# Substitutions in an antibody Fv against a DUF192 domain-containing protein

The target was a DUF192 domain-containing protein from Bacillota.

Target sequence: MRLVNESNGIELAADVKIADTFFSRFKGLMLTDSLPVGHGLYIQPCRSIHTFFMNYSIDVLYINENYEIVGADEQLEPAKMGKRYKGAYSVFELPEGTIMNTGTKVGHSIKLIK

Starting Fv, numbered sequentially along each chain: VH: QVQLQESGPGLVKPSETLSLTCTVSGFSSSFVLWHWVRQAPGKGLEWLGVIMDDEDINYNTPFTSRLTISVDTSKNQFSLKLSSVTAADTAVYYCARVDVGFSTHWGQGTLVTVSS VL: EIVLTQSPDFQSVTPKEKVTITCRASQSVDGFLHWYQQKPDQSPKLLIKHTNILDSGIPSRFSGSGSGTDFTLTINSLEAEDAATYYCQQEYADGATFGQGTKLEIK

Predicted structure:
């Protein structure tokens, strides 16, 4: 799956995995060594995340049910709790720097496509 | 230290409901999985079901009509009810908790015998 | 339902030997495969999580490998304390089922 910012036309990730099962949502990115550029993890449903048992920073987009960004955590460091955002339904975990490098902002619309 | 202890009646009559409670002492966390697993005498491990702290629940398919699990996070208690029991439900019942990072803690187990 | 089939069911082994136990899943579990050790009258103990990650405090003589449907637990240089029954468990999607077990005894 590819993730695109529809508000500015820029691709956020070329290879997004989906965590939509009980155990995949619990696992997330725990016990992984990296999240490569162009990769991502979509967790649905999910309202909050953490980076415990990760050795790298990530960017996090918090998404409502209408595929709009309602929150963003840039450079969320290991062993931290993500922020909670009103209206969040799901999250994208992306490589550190993705939000800044693509000009992605709260209020933008996104789309997950083949 | 996280410690789990199963409690409940050791003897249950056929057709009745088996009811167990798992009491957790020590640290409480927001990101945990709670499992019930059983083991009939001389047999292997059989997974019954799982619940997350937010009451997201999955049951093993053969048990979906008879099994109810629940969690009360304010009491650090995790419960099992299995209805319409038969002798085939005789087993040691374990509760288990999987914490963030997949640290896993098991109770000591409690034998439940289904007999007239 | 995902069925896990272990091989062998039973193995009598000599200390210091290399022991291999296999677990085959009826469908891909995408690396969501764990290994447990259970000694008589004790609760199961997690050894390896997610195919090849040792749990904290587990000796390095234990290792795991595999992918998709085929997984292996290896004990390099078996010790007497390793006599136990070993179970694989999958946690793929919405289930957490176990294999039937492999019993290791010391010769």
């Amino acid at each position: 799956m590819r993730l695109v910012n529809e508000s500015n036309g820029i691709e956020l990730a070329a290879d997004v995995k989906i965590a939509d099962t009980f155990f995949s949502r619990f696992k997330g990115l725990m016990l992984t060594d990296s999240l490569p550029v162009g990769h991502g993890l979509y967790i649905q449903p999910c309202r909050s995340i953490h980076t415990f048992f990760m050795n790298y920073s990530i960017d996090v987009l918090y998404i409502n049910e209408n595929y709009e960004i309602v929150g963003a955590d840039e450079q969320l460091e290991p062993a931290k709790m993500g922020k909670r955002y009103k209206g969040a339904y799901s999250v994208f975990e992306l490589p550190e720097g993705t939000i800044m490098n693509t000009g992605t902002k709260v209020g933008h619309s996104i789309k997950l496509i083949k | 230290q996280v410690q789990l202890q199963e409690s409940g009646p050791g003897l249950v009559k056929p057709s009745e409901t088996l009811s167990l409670t798992c009491t957790v002492s020590g640290f409480s966390s927001s990101f945990v999985l709670w499992h019930w697993v059983r083991q009939a005498p001389g047999k292997g491990l059989e997974w019954l079901g799982v619940i997350m702290d937010d009451e997201d629940i999955n049951y093993n398919t053969p048990f979906t009509s008879r099994l109810t699990i629940s969690v009360d996070t304010s009491k650090n208690q995790f419960s099992l009810k299995l209805s319409s029991v038969t002798a085939a439900d005789t087993a040691v019942y374990y509760c288990a908790r999987v914490d963030v990072g997949f640290s896993t803690h098991w109770g000591q187990g409690t034998l439940v015998t289904v007999s007239s | 339902e995902i069925v896990l089939t272990q091989s062998p069911d039973f193995q009598s082994v000599t200390p210091k030997e290399k022991v291999t136990i296999t677990c085959r899943a009826s469908q891909s579990v995408d690396g969501f495969l764990h290994w447990y050790q259970q000694k008589p009258d004790q609760s199961p103990k997690l050894l390896i999580k997610h195919t090849n990650i040792l749990d904290s405090g587990i000796p390095s003589r234990f290792s795991g490998s595999g992918s998709g449907t085929d997984f292996t637990l290896t004990i390099n240089s078996l010790e007497a304390e390793d006599a136990a029954t070993y179970y694989c468990q999958q946690e793929y999607a919405d289930g957490a089922t176990f294999g039937q077990g492999t019993k290791l005894e010391i010769k």

Every structure and binding outcome here was computed, and none was measured.

## 1. Heavy-chain Phe31 and Ile51, light-chain Asp94

The first variant changed heavy-chain Phe31 to Gln, heavy-chain Ile51 to Asn and light-chain Asp94 to Thr. Phe31 had rested against target His50 and Met81, Ile51 had grazed target Phe22, and Asp94 had hydrogen-bonded to the Phe22 backbone. The variant came out far behind the starting design in the prediction and was dropped. It could not be placed reliably on the target, so the responsible substitution was unclear.

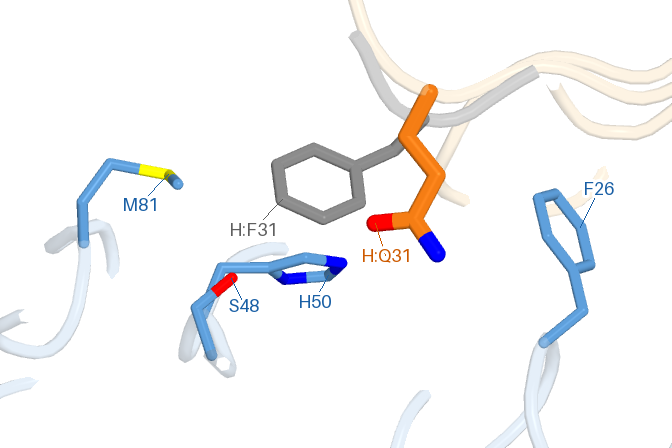
Heavy-chain Phe31 (gray) to Gln (orange), with target Phe26, Ser48, His50 and Met81 in blue. Each close-up shows one of several predicted models, with close polar atoms joined by dashes; the description keeps to bonds found in a majority of the models.

## 2. Heavy-chain Asp56

Heavy-chain Asp56, which lay against target Phe22 and formed a salt bridge with target Arg25, was changed to Ile. By the model, this variant was less likely to bind, and the starting design remained the running best. No dependable pose emerged, but Ile cannot pair with arginine, which suggested that the negative charge mattered.

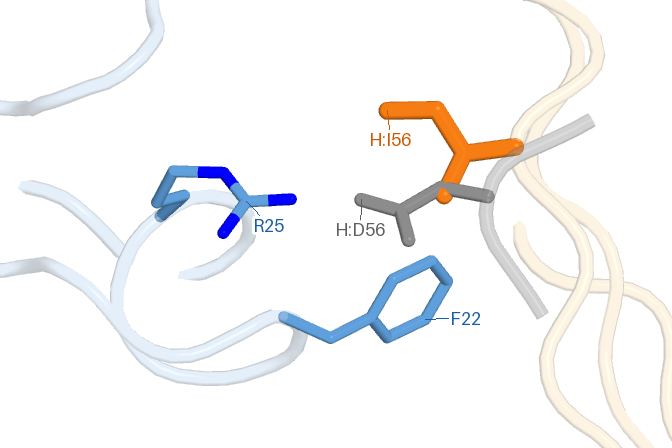
Heavy-chain Asp56 to Ile, with target Phe22 and Arg25.

## 3. Heavy-chain Val50 and Gly101, light-chain Lys49

This variant combined heavy-chain Val50 to Phe, heavy-chain Gly101 to Phe and light-chain Lys49 to Trp. Val50 had contacted target Phe22 and Phe23, while Gly101 had skimmed target Met30, Leu31 and Phe53, and Lys49 had just reached Leu31. The set was predicted to diminish binding greatly and was discarded. Its position on the target was uncertain, perhaps because the added aromatic rings overfilled the interface.

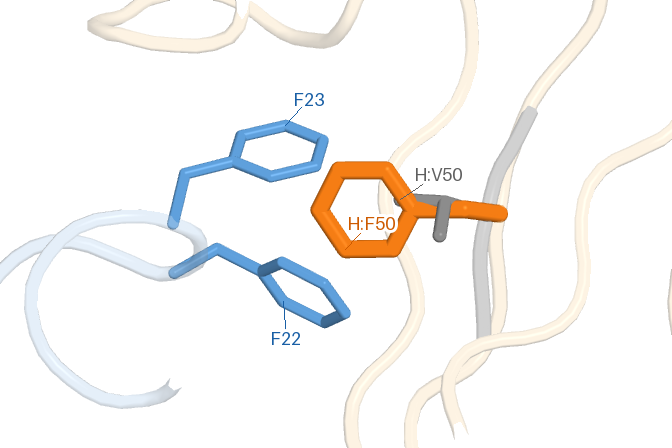
Heavy-chain Val50 to Phe, overlaid on the earlier design's pose, with target Phe22 and Phe23.

## 4. Heavy-chain Val100

In CDR-H3, heavy-chain Val100, which touched target Met30, His50 and Phe53, was changed to Pro. The variant came out ahead in the prediction and became the running best. Pro100 kept His50 and Phe53 but no longer packed against Met30. With no contact added, the benefit may have come from proline holding the loop in a suitable shape.

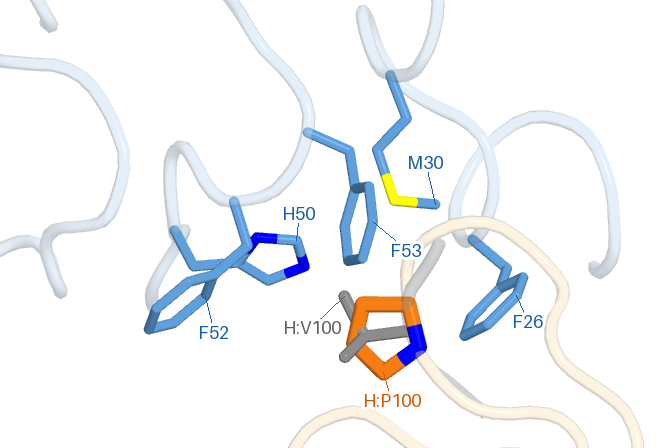
Heavy-chain Val100 to Pro, with target Phe26, Met30, His50, Phe52 and Phe53.

## 5. Heavy-chain Met52, light-chain Glu91 and Tyr92

The substitutions were heavy-chain Met52 to Asn, light-chain Glu91 to Asp and light-chain Tyr92 to Lys. Met52 had lain against target Phe22 and Phe26, and Glu91 against target Phe23, while Tyr92 had brushed target Thr21, Phe23 and Ser24. Together they were predicted to boost binding, and all were carried forward.

The pose shifted. Asn52 kept only Phe22, Lys92 grazed Phe23, and Asp91 added a salt bridge with target Lys27 while staying on Phe23. Heavy-chain Asn58, Pro100 and Phe102 gained target Phe23, Phe52 and Phe53, respectively, whereas heavy-chain Leu33 and His35 lost Phe23 and heavy-chain Val98 lost Phe26. The new charge pair and the repacking may both have helped, but no substitution was tested alone.

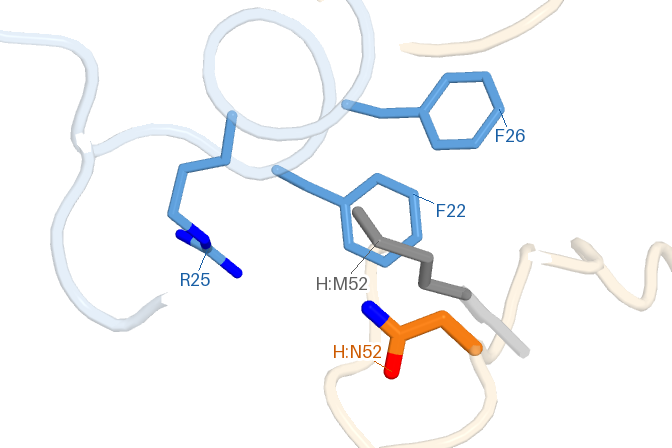
Heavy-chain Met52 to Asn, with target Phe22, Arg25 and Phe26.

## 6. Heavy-chain Asp54

Heavy-chain Asp54 in CDR-H2, then salt-bridged to target Arg84, was changed to Tyr. The prediction put this variant behind the running best, and it was not kept. Tyr54 packed against target Cys46 and Arg47 and hydrogen-bonded to the backbone of Arg47 and Ser48, while heavy-chain Ser30 gained a hydrogen bond to Arg84. These additions apparently did not repay the lost charge pair or the cost of fitting a large ring.

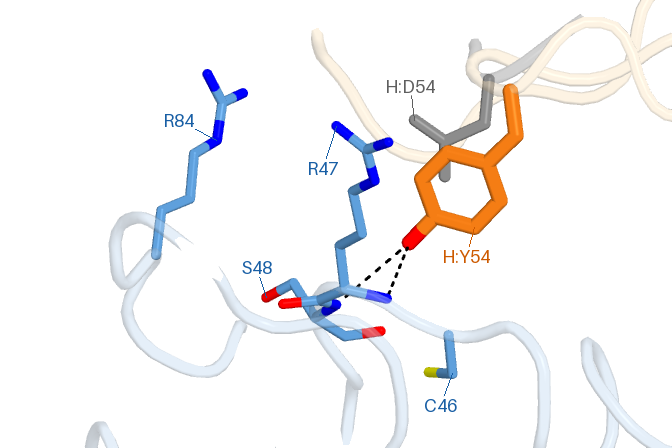
Heavy-chain Asp54 to Tyr, with target Cys46, Arg47, Ser48 and Arg84.

## 7. Light-chain Gly95

Light-chain Gly95 in CDR-L3, in marginal contact with target Phe23, was changed to Gln. Binding became less likely, by the model, so Gly was retained. Gln95 found no consistent partner. Heavy-chain Leu33 and His35 regained Phe23 and heavy-chain Asp54 reached target Arg47, but heavy-chain Phe31 lost target His50 and heavy-chain Asn58 lost Phe23. Glycine may have allowed a loop shape that affected how the whole Fv sat.

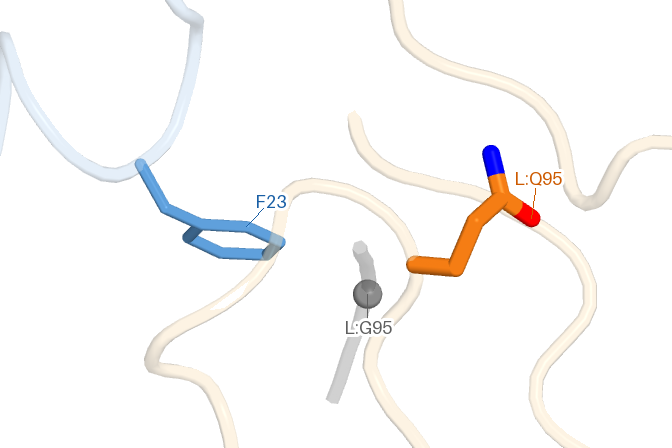
Light-chain Gly95 to Gln, with target Phe23.

## 8. Heavy-chain Phe31, light-chain Ala96

This variant paired heavy-chain Phe31 to Ile with light-chain Ala96 to Leu. Phe31 had contacted target Ser48, Ile49, His50 and Met81, whereas Ala96 had scarcely reached target Phe23. The model judged the variant more likely to bind, and it became the running best.

Ile31 kept those partners and added target Phe26, and Leu96 packed against Phe23. Heavy-chain His35 gained Phe23 as heavy-chain Asn58 lost it, heavy-chain Pro100 gained Phe26, and light-chain Asp91 added a backbone hydrogen bond with target Lys27. Fuller hydrophobic packing around the target's rings was a plausible cause, although the substitutions' shares could not be separated.

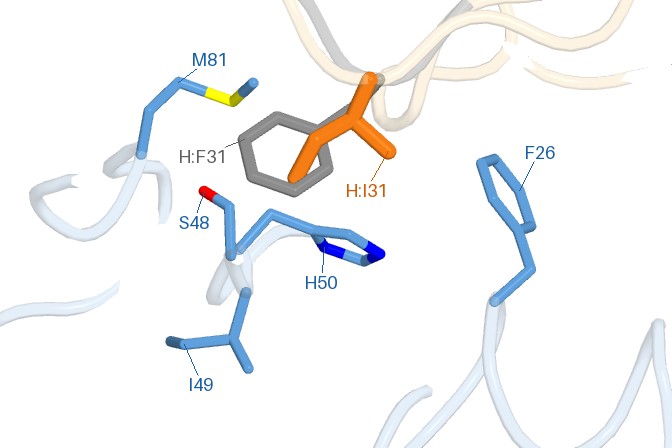
Heavy-chain Phe31 to Ile, with target Phe26, Ser48, Ile49, His50 and Met81.

## 9. Heavy-chain Asp99 and Pro100

Heavy-chain Asp99 to Met was combined with heavy-chain Pro100 to Phe. Asp99 had grazed target Phe26, and Pro100 had sat against target Phe26, His50, Phe52 and Met81. The pair fell far behind in the prediction and was dropped. Phe100 contacted target Met30, His50, Phe52 and Phe53, while Met99 made no lasting contact. Heavy-chain Ile31, His35 and Asn52 lost target Ile49, Phe23 and Phe22, respectively, suggesting that a bulkier, less constrained CDR-H3 disturbed packing elsewhere.

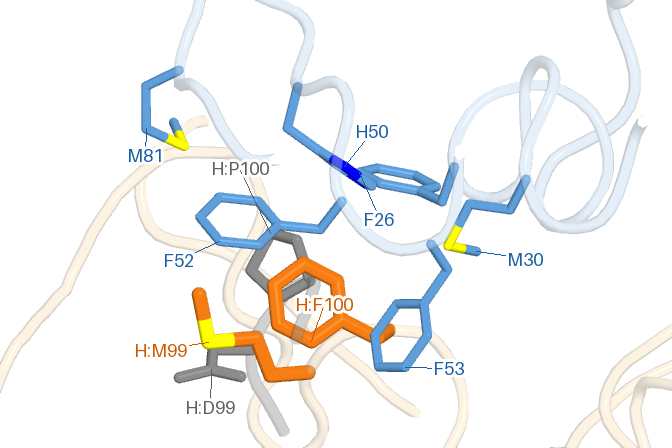
Heavy-chain Pro100 to Phe and Asp99 to Met, with target Phe26, Met30, His50, Phe52, Phe53 and Met81.

## 10. Light-chain Phe32, Ala93 and Leu96

The light-chain substitutions were Phe32 to Arg, Ala93 to Tyr and Leu96 to Phe. Phe32 had covered target Lys27, Met30 and Leu31, Ala93 had brushed target Phe23, and Leu96 had packed against it. By the model, the variant was much less likely to bind, and it was set aside. No reliable pose was found. Arginine near Lys27 may have been repelled, or the larger rings may have crowded Phe23.

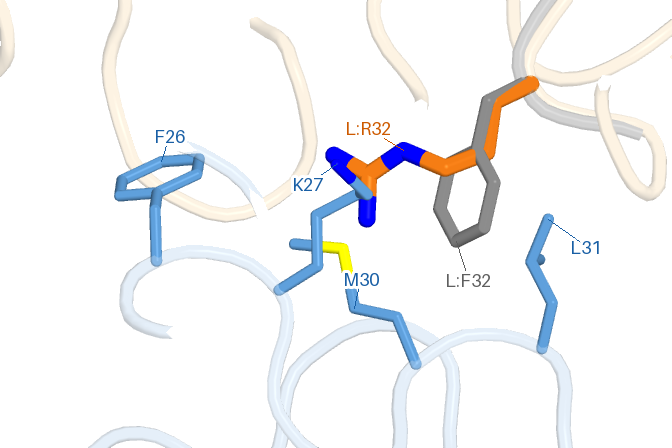
Light-chain Phe32 to Arg, overlaid on the earlier design's pose, with target Phe26, Lys27, Met30 and Leu31.

## 11. Heavy-chain Leu33 and Gly101, light-chain Asp94

This variant carried heavy-chain Leu33 to Ser, heavy-chain Gly101 to Val and light-chain Asp94 to Leu. Leu33 had contacted target Phe22 and Phe26, and Gly101 had skimmed target Phe52 and Phe53. Asp94 had lain against target Thr21 and Phe22 and hydrogen-bonded to the backbone of Phe22 and Phe23. Predicted binding diminished sharply, and the running best stood. The binding geometry was unresolved, but Ser offers less hydrophobic surface and the Leu side chain cannot form hydrogen bonds, so either could have contributed, as could the bulk of Val.

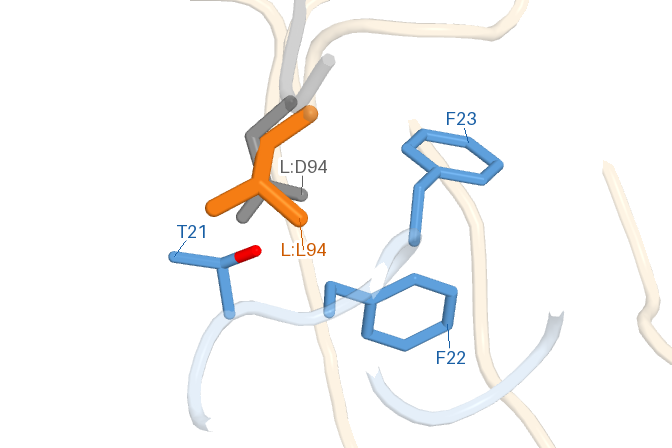
Light-chain Asp94 to Leu, overlaid on the earlier design's pose, with target Thr21, Phe22 and Phe23.

## 12. Heavy-chain Val50 and Ile57

In CDR-H2, heavy-chain Val50 to Leu was paired with heavy-chain Ile57 to Val. Val50 had packed against target Phe22 and Phe23, and Ile57 had grazed Phe22. The variant came out far behind in the prediction and was discarded. Both new residues kept the old contacts, but heavy-chain His35 and Trp47 lost Phe23 and light-chain Asp94 lost target Thr21. The longer Leu may have nudged the target away from these residues, though its effect was not isolated.

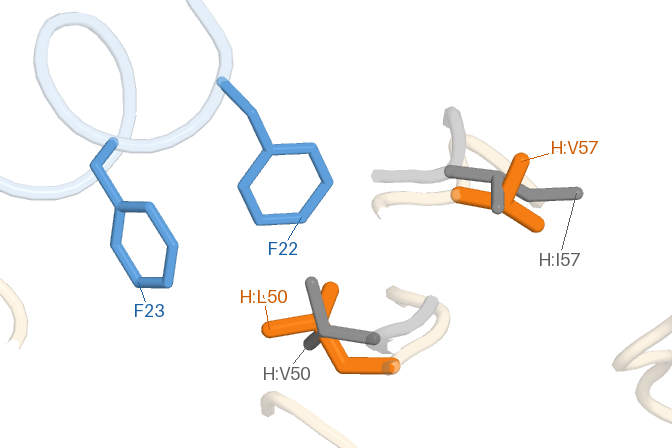
Heavy-chain Val50 to Leu and Ile57 to Val, with target Phe22 and Phe23.

## 13. Heavy-chain Gly101

Heavy-chain Gly101, which only just reached target Phe52 and Phe53, was changed to Ala. The substitution was predicted to boost binding and joined the running best. Ala101 packed against Phe52, while heavy-chain Asp54 lost a salt bridge with target Arg47. A methyl group probably filled a small gap. Phe and Val may have been too large here, but they had appeared only alongside other substitutions.

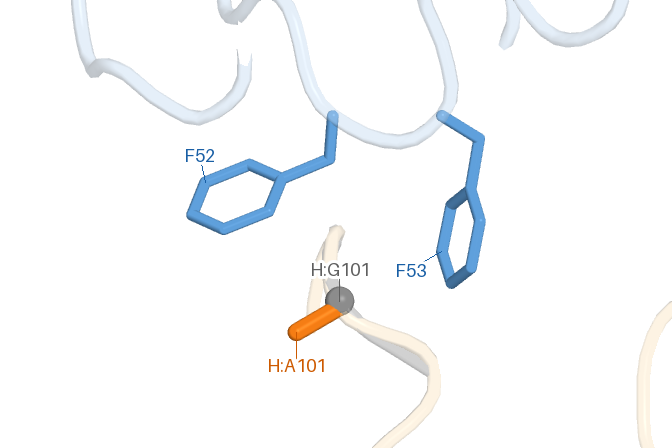
Heavy-chain Gly101 to Ala, with target Phe52 and Phe53.

## 14. Heavy-chain Leu33, light-chain Gly31 and Ile53

The substitutions were heavy-chain Leu33 to Val, light-chain Gly31 to Phe and light-chain Ile53 to Pro. Leu33 had contacted target Phe22 and Phe26, Gly31 had brushed target Leu31, and Ile53 had rested on target Phe53. The model found binding far less likely, and none was kept. Val33 and Phe31 preserved the old contacts and light-chain Asp94 gained packing with target Phe23, but Pro53 lost Phe53. That loss, or backbone strain in the light-chain loops, may have been responsible.

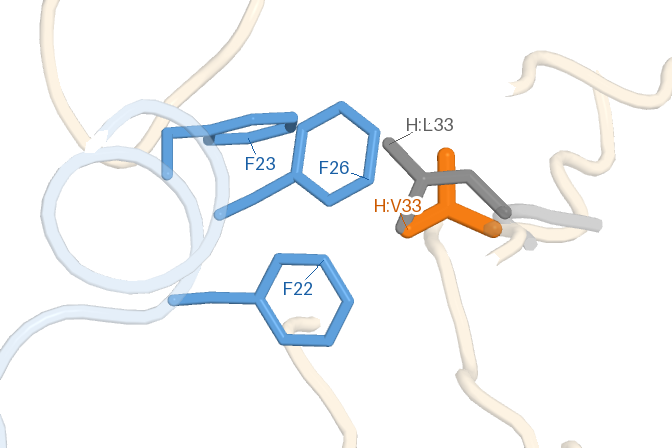
Heavy-chain Leu33 to Val, with target Phe22, Phe23 and Phe26.

## 15. Heavy-chain Ile57

Heavy-chain Ile57, at the fringe of target Phe22, was changed to Tyr. The variant came out about level in the prediction, and Ile was retained. Tyr57 likewise only grazed Phe22, suggesting that this side chain contributed little to the interface.

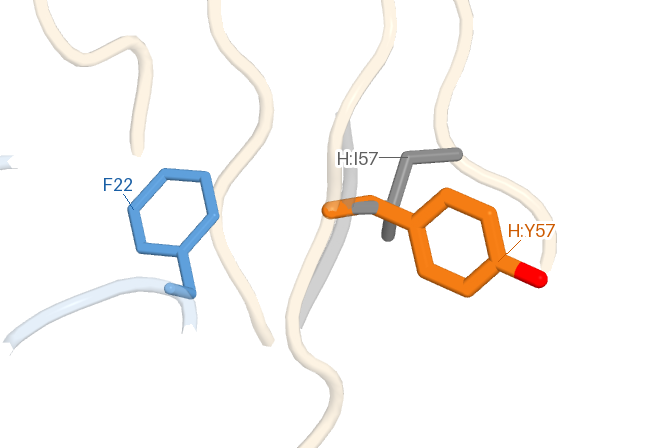
Heavy-chain Ile57 to Tyr, with target Phe22.

## 16. Heavy-chain Asp99

Heavy-chain Asp99, in faint contact with target Phe26, was changed to Trp. This was predicted to diminish binding and was not adopted. Trp99 made similarly faint contact. Light-chain Asp91 lost its salt bridge with target Lys27, while light-chain Lys92 gained a backbone hydrogen bond with that residue. The cost therefore seemed indirect, arising from a disturbed charge pair.

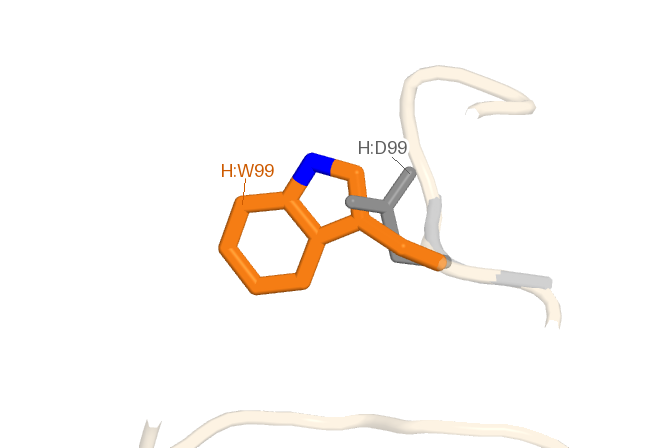
Heavy-chain Asp99 to Trp, with no target residue near enough to be drawn.

## 17. Heavy-chain Ser30

Heavy-chain Ser30 in CDR-H1, which skimmed target Met81 and Arg84, was changed to Asp. By the model, binding was about as likely as before, and the running best was unchanged. Asp30 only brushed Arg84, although heavy-chain Asp53 gained a salt bridge with it. Such a pairing may have been too exposed to solvent to add much.

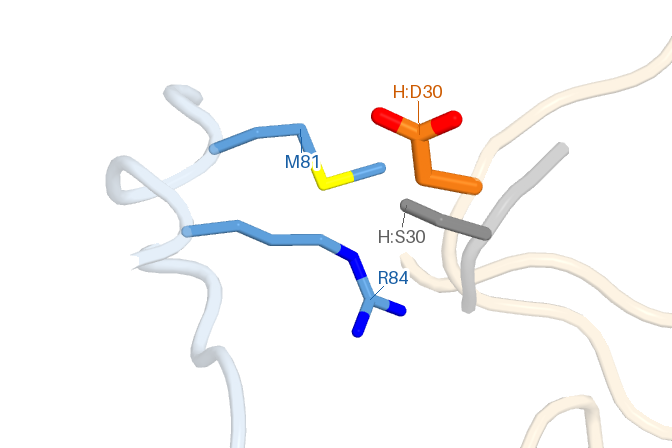
Heavy-chain Ser30 to Asp, with target Met81 and Arg84.

## 18. Heavy-chain Asp54

Heavy-chain Asp54, by then only loosely touching target Arg47 and Arg84, was changed to Thr. Predicted binding was essentially unchanged, and Asp stayed. Thr54 grazed Arg47, and heavy-chain Ser29 gained a backbone hydrogen bond with Arg84. The charge appeared dispensable at this stage, so the earlier setback with Tyr may have reflected its bulk or the different background.

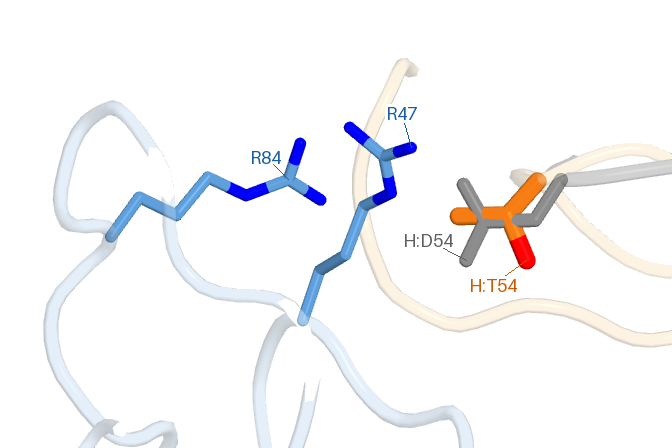
Heavy-chain Asp54 to Thr, with target Arg47 and Arg84.

## The overall best design and what the predictions favored

Variant 13 was the overall best and came out far ahead of the starting design in the prediction, with a confidently modelled interface. It carried heavy-chain Phe31 to Ile, Met52 to Asn, Val100 to Pro and Gly101 to Ala, and light-chain Glu91 to Asp, Tyr92 to Lys and Ala96 to Leu.

Final sequence: VH: QVQLQESGPGLVKPSETLSLTCTVSGFSSSIVLWHWVRQAPGKGLEWLGVINDDEDINYNTPFTSRLTISVDTSKNQFSLKLSSVTAADTAVYYCARVDPAFSTHWGQGTLVTVSS VL: EIVLTQSPDFQSVTPKEKVTITCRASQSVDGFLHWYQQKPDQSPKLLIKHTNILDSGIPSRFSGSGSGTDFTLTINSLEAEDAATYYCQQDKADGLTFGQGTKLEIK

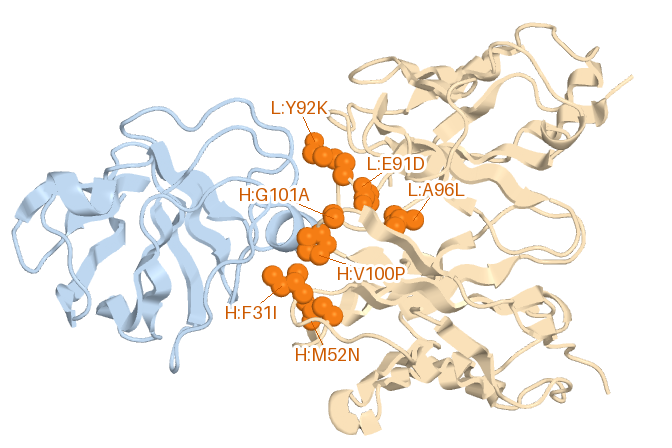
The final complex, with the target pale blue, the binder pale orange and side chains that differ from the start as orange spheres.

The predictions favored a close, largely hydrophobic fit around the target's helical Phe22, Phe23 and Phe26, supplied by heavy-chain Leu33, His35, Trp47 and Val50 and light-chain Leu96. Against the target loop from Ser48 to Phe53, they favored compact nonpolar residues: heavy-chain Ile31, Pro100 and Ala101, the last two supported by single substitutions. Heavy-chain Phe102 and light-chain Ile53 helped cover target Phe53, and light-chain Phe32 lay across target Lys27, Met30 and Leu31.

The favored polar anchors were aspartates: heavy-chain Asp56 with target Arg25, light-chain Asp91 with target Lys27, and light-chain Asp94 with the backbone of target Phe22 and Phe23. Adding or removing an acid near target Arg47 and Arg84 mattered little when the side chain stayed small.

The predictions disfavored replacing heavy-chain Asp56 with a hydrophobic residue, putting large rings at heavy-chain positions 54 or 99, and exchanging light-chain Gly95 for Gln. On the weaker evidence of combined substitutions, they also favored avoiding extra bulk at heavy-chain positions 50 and 100, and anything larger than Ala at heavy-chain position 101.